Designing a minibinder for the TipAS antibiotic-recognition domain

The target is the TipAS antibiotic-recognition domain protein from Micrococcales: MSRADWAAAKQNLDDVEHALVEAFTQGVKPGSAEANALADWHRASLFYFDVTPAKHVILARGYVEDARFTEHYEKLAEGLAPWLRDIITENARAYGVNPETVTWG

The starting binder has 92 residues: GLEELADELRRELEAGSDDAPRLVRLAEEVARRAAERPPSPRADRALGLFVYRAFTSGDPELSRAVMELLRGAERNPFNVHFPMLRGLSLDQ

Co-folded model of the target and the binder:
């Protein structure tokens, strides 16, 4: 990747994180059309491996269960990590994924 | 071990080393060992700084190395996902 490619990836990550904070503070509900679009954007921002909706659910559990990730998202807004987990989970349901049976592979 | 290699990588990156082959060798070995263990703060920091250096320099050898490390993420996604997130989130 060129320096410009890296800068674009960083800008996209910053943009989606800003949009997530804004939507969270405005009370956007998991499962809504807006939340689903944000979950899709966040999934796409993880350009460094092929993240399916099922894999995204597994990562989202880590955002609440792994302090390193929790601290990252909670620094952006208090309560963001569990809300982000919820919007990702509901978005995966919209894709027909059963969150209770997902596997990484 | 892992902690010593991670500290060595961190020190080389903080010193501004331009020895891309050495930085890549250190990062690959740190990542390989970290994938077999519980999370290591020193490895997380060192790998995050490596990602940041690749990002800010645009060096093709460093960039290729980061992308190769990320393909290995399928075995241990959290130990690679966090250093990537950290590296992209650094301001300086």
């Amino acid at each position: 990747m060129s320096r410009a490619d890296w800068a674009a990836a960083k800008q996209n990550l910053d943009d989606v994180e800003h949009a997530l904070v804004e939507a969270f503070t405005q009370g956007v509900k998991p499962g809504s059309a807006e939340a689903n679009a944000l979950a899709d954007w966040h999934r796409a921002s993880l350009f460094y491996f092929d993240v399916t909706p099922a894999k995204h659910v597994i990562l989202a559990r880590g955002y609440v269960e792994d302090a390193r990730f929790t601290e990252h998202y909670e620094k952006l807004a208090e309560g963001l990590a569990p809300w982000l987990r919820d919007i990702i989970t509901e978005n995966a349901r919209a894709y027909g994924v059963n969150p209770e049976t997902v596997t990484w592979g | 071990g892992l902690e010593e290699l991670a500290d060595e990588l961190r020190r080389e990156l903080e010193a501004g080393s331009d020895d891309a082959p050495r930085l890549v060798r250190l990062a690959e070995e740190v990542a390989r060992r970290a994938a077999e263990r519980p999370p290591s703060p020193r490895a997380d920091r060192a790998l995050g700084l490596f990602v940041y250096r690749a990002f800010t320099s645009g060096d093709p050898e460093l960039s290729r190395a980061v992308m190769e490390l990320l393909r290995g993420a399928e075995r241990n996604p959290f130990n690679v996902h966090f250093p990537m997130l950290r590296g992209l989130s650094l301001d300086q």

The target site is rich in aromatic residues: Trp6 near the N terminus, a loop carrying Phe47, Tyr48 and Phe49, and the helical residues Phe69 and His72. Leu13 and Leu59 add nonpolar surface, while Lys10, Asp14, Glu17 and Arg68 supply charge. The binder meets it mainly through helices 3, 4 and 5.

All structures and effects on binding here are computed, not measured. Each mutant is compared with the reference, the best design so far. Substitutions are always in the binder, and the residues they touch belong to the target.

What does L70V + E74Q do? Leu70 in helix 4 rests on target Tyr48, while loop residue Glu74 has a salt bridge to Lys55 and a backbone hydrogen bond to Trp104. Predicted binding is about the same, so the starting design stays the reference. Val70 touches Tyr48 and Phe49, and Gln74 keeps only the hydrogen bond, suggesting that the salt bridge is dispensable or its loss is offset.

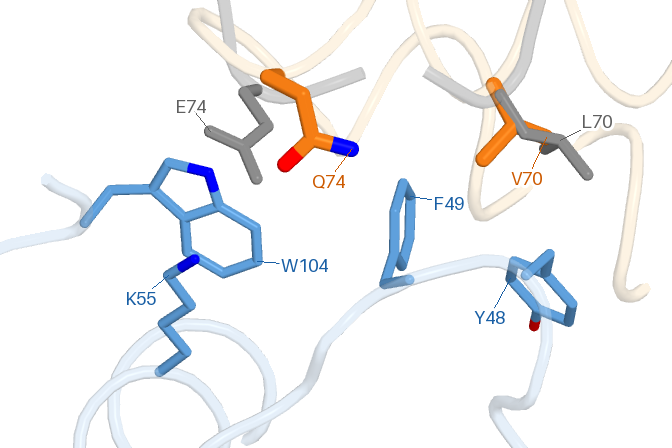
L70V + E74Q near target Tyr48, Phe49, Lys55 and Trp104, with old side chains gray, new ones orange and target residues blue. In every panel, a dashed line is a polar contact in that particular model; the description keeps to bonds found in a majority of the models.

How does E74D + L88Y compare? It shortens Glu74 and enlarges Leu88, which lies in helix 5 against target Trp6, Leu13 and Phe47. The mutant is predicted to bind worse, with no reliable placement on the target. Tyrosine may crowd that patch, or aspartate may fall short of Lys55.

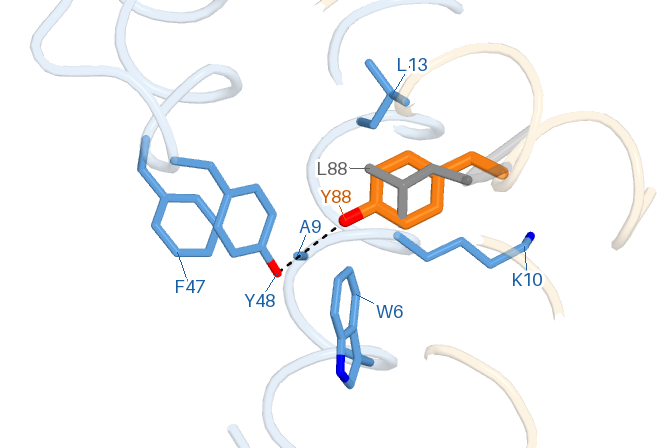
L88Y with target Trp6, Leu13 and Phe47.

What about F78L + F82V + L88D, all in helix 5? Phe78 covers target Ile58, Leu59, Gly62 and Phe69, Phe82 meets Arg68 and Phe69, and Leu88 occupies the Trp6 patch. Predicted binding is far weaker, and the pose is uncertain. Removing two rings and putting a charge against nonpolar surface could each contribute.

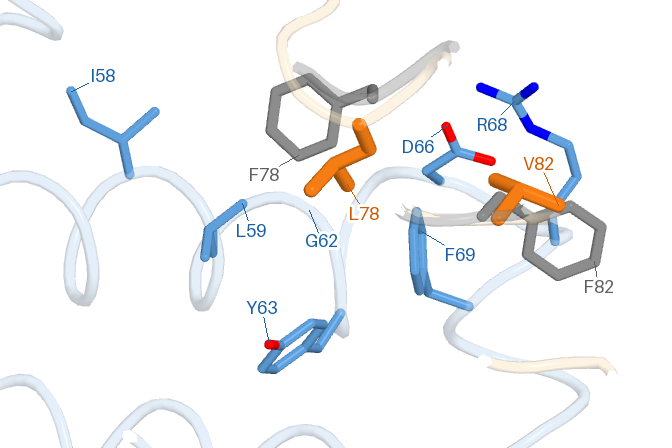
F78L + F82V with target Leu59, Arg68 and Phe69.

What follows from M67F + M84F + S89K? Met67 in helix 4 grazes target Met1. In helix 5, Met84 contacts Trp6, Phe47 and Tyr48, and Ser89 only brushes Lys10, Leu13 and His72. The set is predicted to improve binding and becomes the reference. Phe67 and Phe84 both meet Trp6, Phe47 and Tyr48, while Lys89 lies along Leu13 and His72 and forms salt bridges with Asp14 and Glu17. Aromatic packing and charge pairing are both plausible causes.

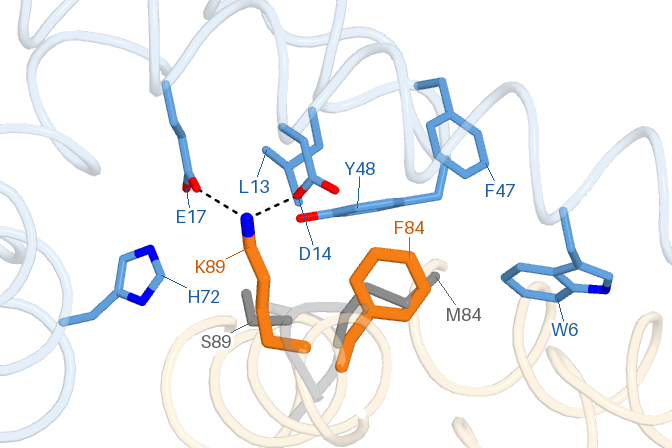
M84F + S89K with target Trp6, Asp14, Glu17, Phe47 and Tyr48.

How does F78K + F84H + K89P fare? Phe78 sits on target Leu59, Gly62 and Phe69, Phe84 on the aromatic cluster, and Lys89 beside the two acids. The mutant is predicted to bind far worse, and no dependable complex emerges. Two nonpolar contacts turn polar, and proline removes a positive charge and may distort the helix.

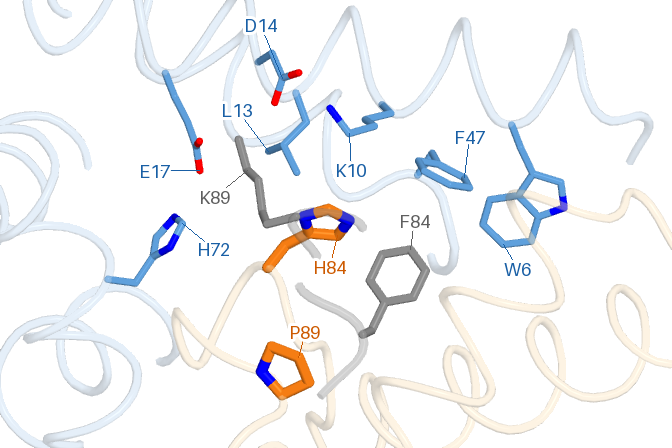
F84H + K89P laid onto the reference pose, with target Trp6, Asp14, Glu17 and Phe47.

What happens with Y52D + L69Y? Neither Tyr52 in helix 3 nor Leu69 in helix 4 steadily touches the target. Predicted binding is much weaker, with an unresolved pose. The contacts do not explain this, though the binder's own packing may be disturbed.

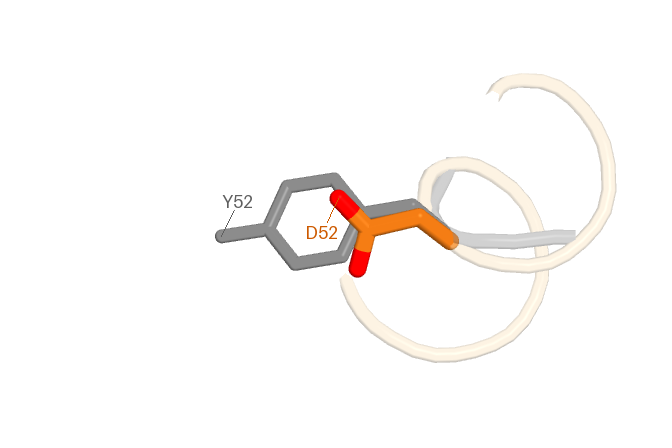
Y52D laid onto the reference pose, with no target residue near enough to draw.

What is the effect of A65G + P77N + H81A? Ala65 in helix 4 has no lasting target contact. In helix 5, Pro77 touches Trp104 and His81 leans on Tyr48 and Phe49. The set is predicted to impair binding severely, leaving the placement in doubt. Losing the histidine ring probably leaves a gap, and glycine may loosen helix 4.

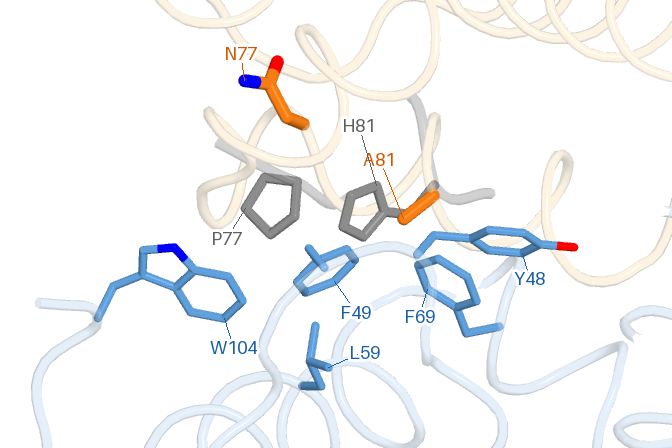
P77N + H81A with target Tyr48, Phe49 and Trp104.

Where does R33E + G87A lead? Arg33 in helix 2 and Gly87 in helix 5 both lack steady target contacts. Predicted binding is far weaker, without a trustworthy pose. No lost contact accounts for it. The charge reversal might unsettle the binder, but the pair does not separate the two effects.

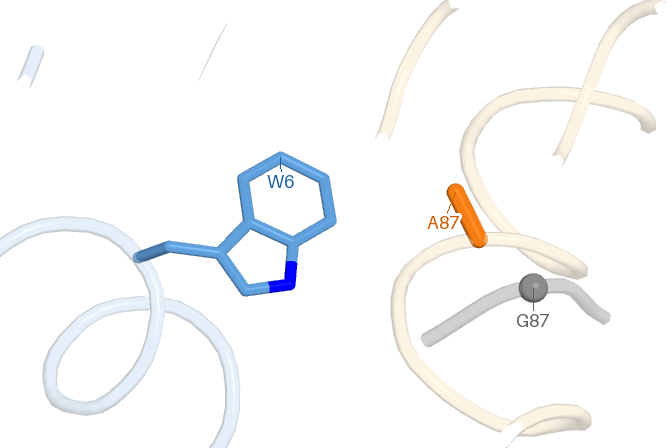
G87A beside target Trp6.

How does F67N + F78R perform? Phe67 spans target Met1, Trp6, Phe47 and Tyr48, and Phe78 covers Leu59, Gly62 and Phe69. This mutant is predicted to bind worse. Asn67 hardly reaches Tyr48, and Arg78 lies on Gly62, Asp66 and Phe69 but leaves Leu59. Reduced nonpolar packing at both positions is the likely cost.

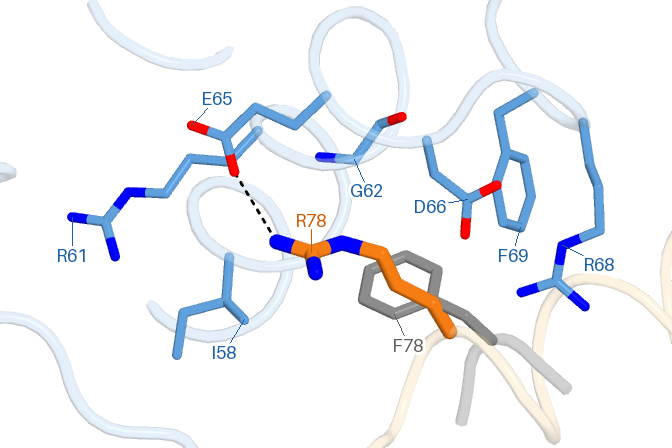
F78R with target Gly62, Asp66 and Phe69.

What does F67M + G72A + K89S bring? It restores the starting residues in place of Phe67, on the target's aromatic cluster, and Lys89, at Asp14 and Glu17. Gly72 in helix 4 has no steady partner. Predicted binding is weaker. Met67 keeps Phe47 and Tyr48 but loses Met1 and Trp6, Ser89 makes no salt bridges, and Ala72 gains no contact. This suggests that Phe67, Lys89 or both are useful.

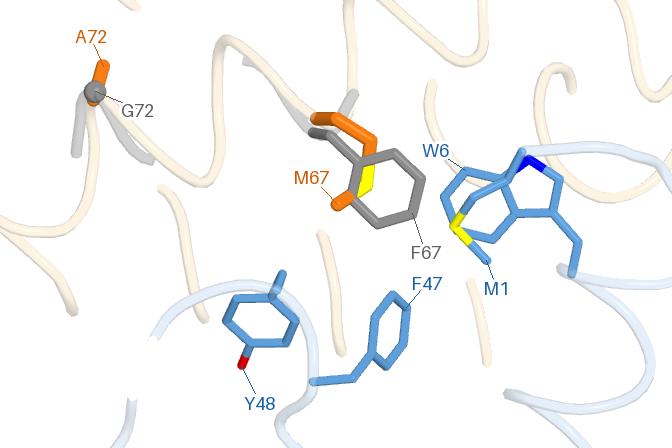
F67M + G72A with target Met1, Trp6, Phe47 and Tyr48.

And R71S + H81Y? Arg71 in helix 4 just skims target Tyr48, while His81 rests against Tyr48 and Phe49. The mutant is predicted to bind much worse and cannot be placed with confidence. Position 81 may need histidine's particular size and hydrogen bonding, since the alanine mutant also fared badly, though both carried other substitutions.

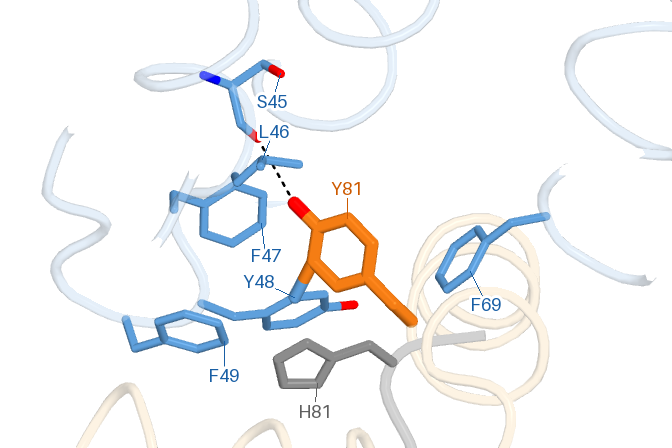
H81Y with target Tyr48, Phe49 and Phe69.

What comes of L85M + L88F in helix 5? Leu85 contacts target Phe69 and His72, and Leu88 contacts Trp6. The pair is predicted to impair binding. Met85 keeps the same partners and Phe88 adds Phe47, but binder Phe67 and Phe84 both lose Trp6. As perhaps with tyrosine, a ring at 88 may crowd its neighbours.

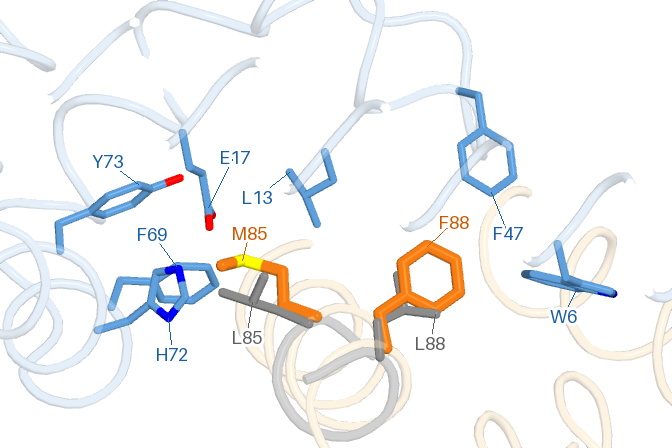
L85M + L88F with target Trp6, Phe47, Phe69 and His72.

How does F55T + E74D turn out? Phe55 in helix 3 lies against target Trp6 and Lys10, and Glu74 touches Trp104. Predicted binding is far weaker, and the pose is unreliable. Threonine would cover less of Trp6, but E74D has now appeared in two poorer mutants and may share the blame.

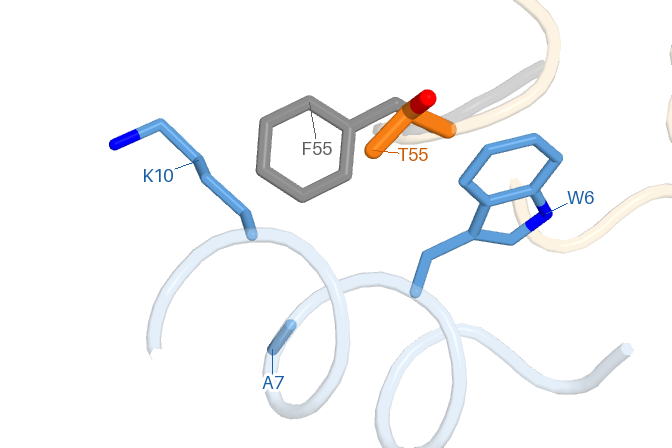
F55T laid onto the reference pose, with target Trp6, Ala7 and Lys10.

What about H81A + F84E? His81 meets target Tyr48 and Phe49, and Phe84 meets Trp6, Phe47 and Tyr48. The mutant is predicted to bind far worse, with no convincing complex. It probably leaves the aromatic loop poorly covered while pressing a carboxylate against it.

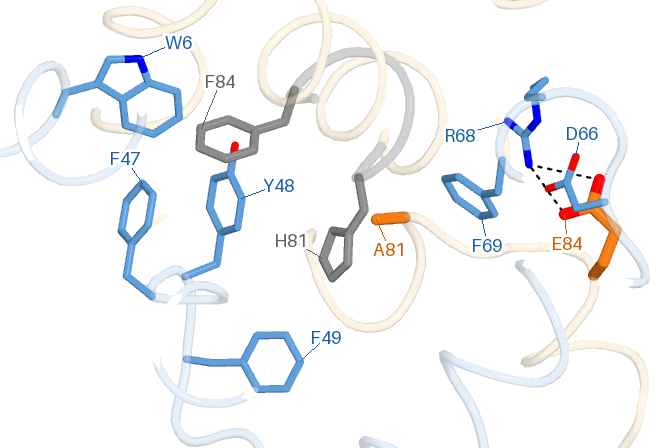
H81A + F84E with target Trp6, Phe47, Tyr48 and Phe49.

What does F67L + F84H do? Both phenylalanines contact target Trp6, Phe47 and Tyr48. Predicted binding is much weaker, and the placement is uncertain. Leucine offers less surface and histidine is smaller and more polar, so the cluster likely loses nonpolar cover from both sides.

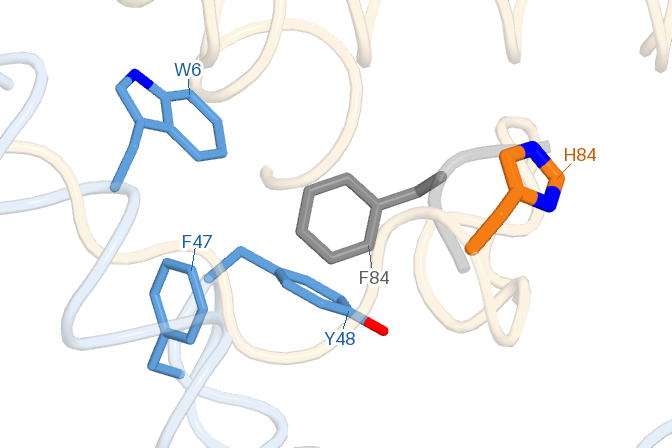
F84H laid onto the reference pose, with target Trp6, Phe47 and Tyr48.

How does P83A + G87A compare? Pro83 and Gly87 lie in helix 5, neither in steady contact with the target. The mutant is predicted to bind far better and becomes the reference. Ala87 now touches Trp6, as does binder Thr56, while Ala83 has no steady target contact. Alanine suits a helix better than proline or glycine, so it may steady the segment bearing most of the interface. G87A also occurred in the much poorer mutant with R33E, so it cannot simply be given the credit.

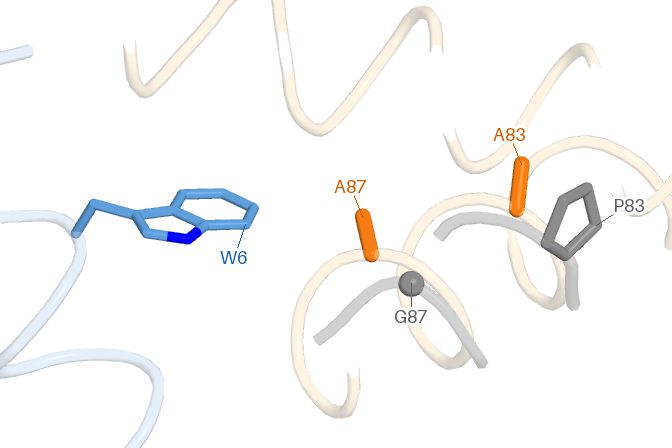
P83A + G87A near target Trp6.

What happens with F55I + F84V? In this reference, Phe55 contacts target Met1 and Trp6, and Phe84 contacts Phe47 and Tyr48. Predicted binding is weaker. Ile55 retains only Trp6 and Val84 only Tyr48, and binder Thr56 and Ala87 lose Trp6. Smaller, branched side chains seem to lack the reach needed here.

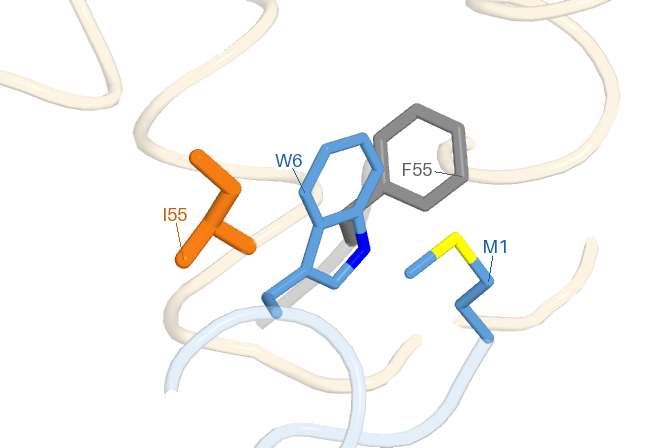
F55I with target Met1 and Trp6.

What is the effect of P39G + G58R + F82V? Loop residue Pro39 rests on target Arg68, Gly58 in another loop has no steady partner, and Phe82 covers Arg68 and Phe69. The set is predicted to impair binding. Gly39 scarcely touches Arg68, Arg58 finds no lasting contact, and Val82 keeps both partners with a smaller side chain. Thinner packing around Arg68 is a plausible cause.

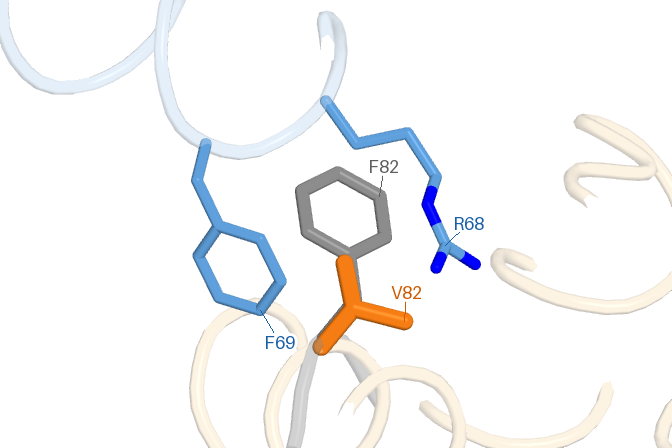
F82V with target Arg68 and Phe69.

How does F78W + K89F + L90F fare? Phe78 sits on target Leu59, Gly62 and Phe69, Lys89 touches Leu13 and pairs with Asp14 and Glu17, and loop residue Leu90 has a backbone hydrogen bond to Lys10. The mutant is predicted to bind far worse. Trp78 hydrogen-bonds to the Ile58 backbone but leaves Phe69, Phe89 meets Leu13 and His72 without salt bridges, and Phe90 loses steady contact. The added bulk apparently cannot replace the lost fit and polar bonds.

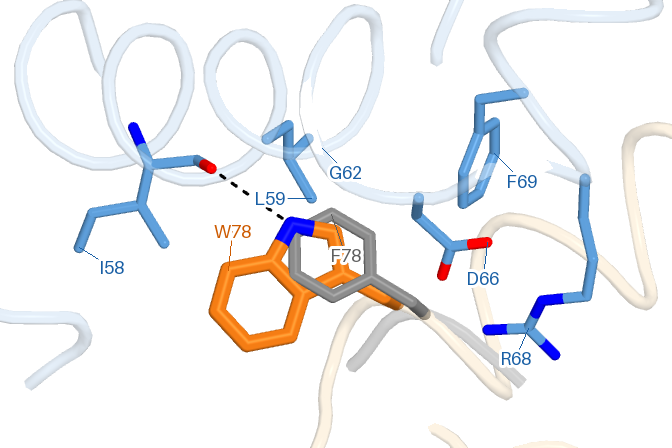
F78W with target Ile58, Leu59, Gly62 and Phe69.

The best design carries M67F + P83A + M84F + G87A + S89K. It has a confidently modelled interface and is predicted to bind far better than the start: GLEELADELRRELEAGSDDAPRLVRLAEEVARRAAERPPSPRADRALGLFVYRAFTSGDPELSRAVFELLRGAERNPFNVHFAFLRALKLDQ

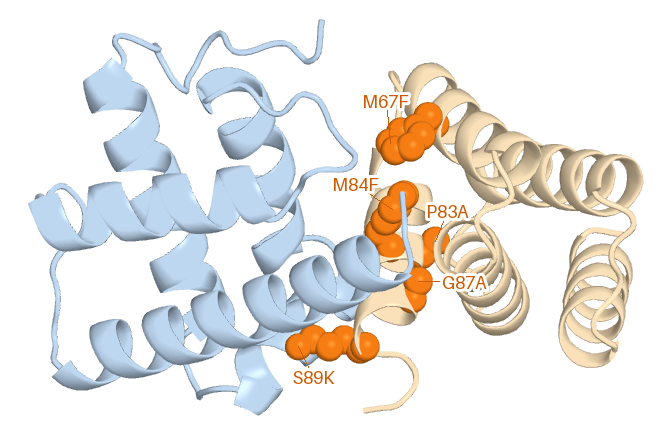
The final complex, with the target pale blue, the binder pale orange and side chains that differ from the start as orange spheres.

For this target, the predictions favor a steady helix 5 with closely fitting, mostly nonpolar side chains, although every mutant combined substitutions and single-position preferences remain inferences. They favor binder Phe78, Phe82 and Leu85 around target Phe69, and Phe67 and Phe84 against the aromatic loop, where His81 also hydrogen-bonds to target Tyr48 and, nearby, Tyr63. Target Trp6 is best covered by binder Phe55, Ala87 and Leu88, with alanine at 83 likely supporting the helix. At the edges, they favor binder Lys89 facing target Asp14 and Glu17, and retain Pro39 and Asp44 at target Arg68.

They disfavor charged or smaller residues in place of the interface phenylalanines, larger rings at 78, 81 and 88, and proline or glycine in the middle of helix 5. Positions away from the target also call for care, since substitutions there can bring large predicted losses.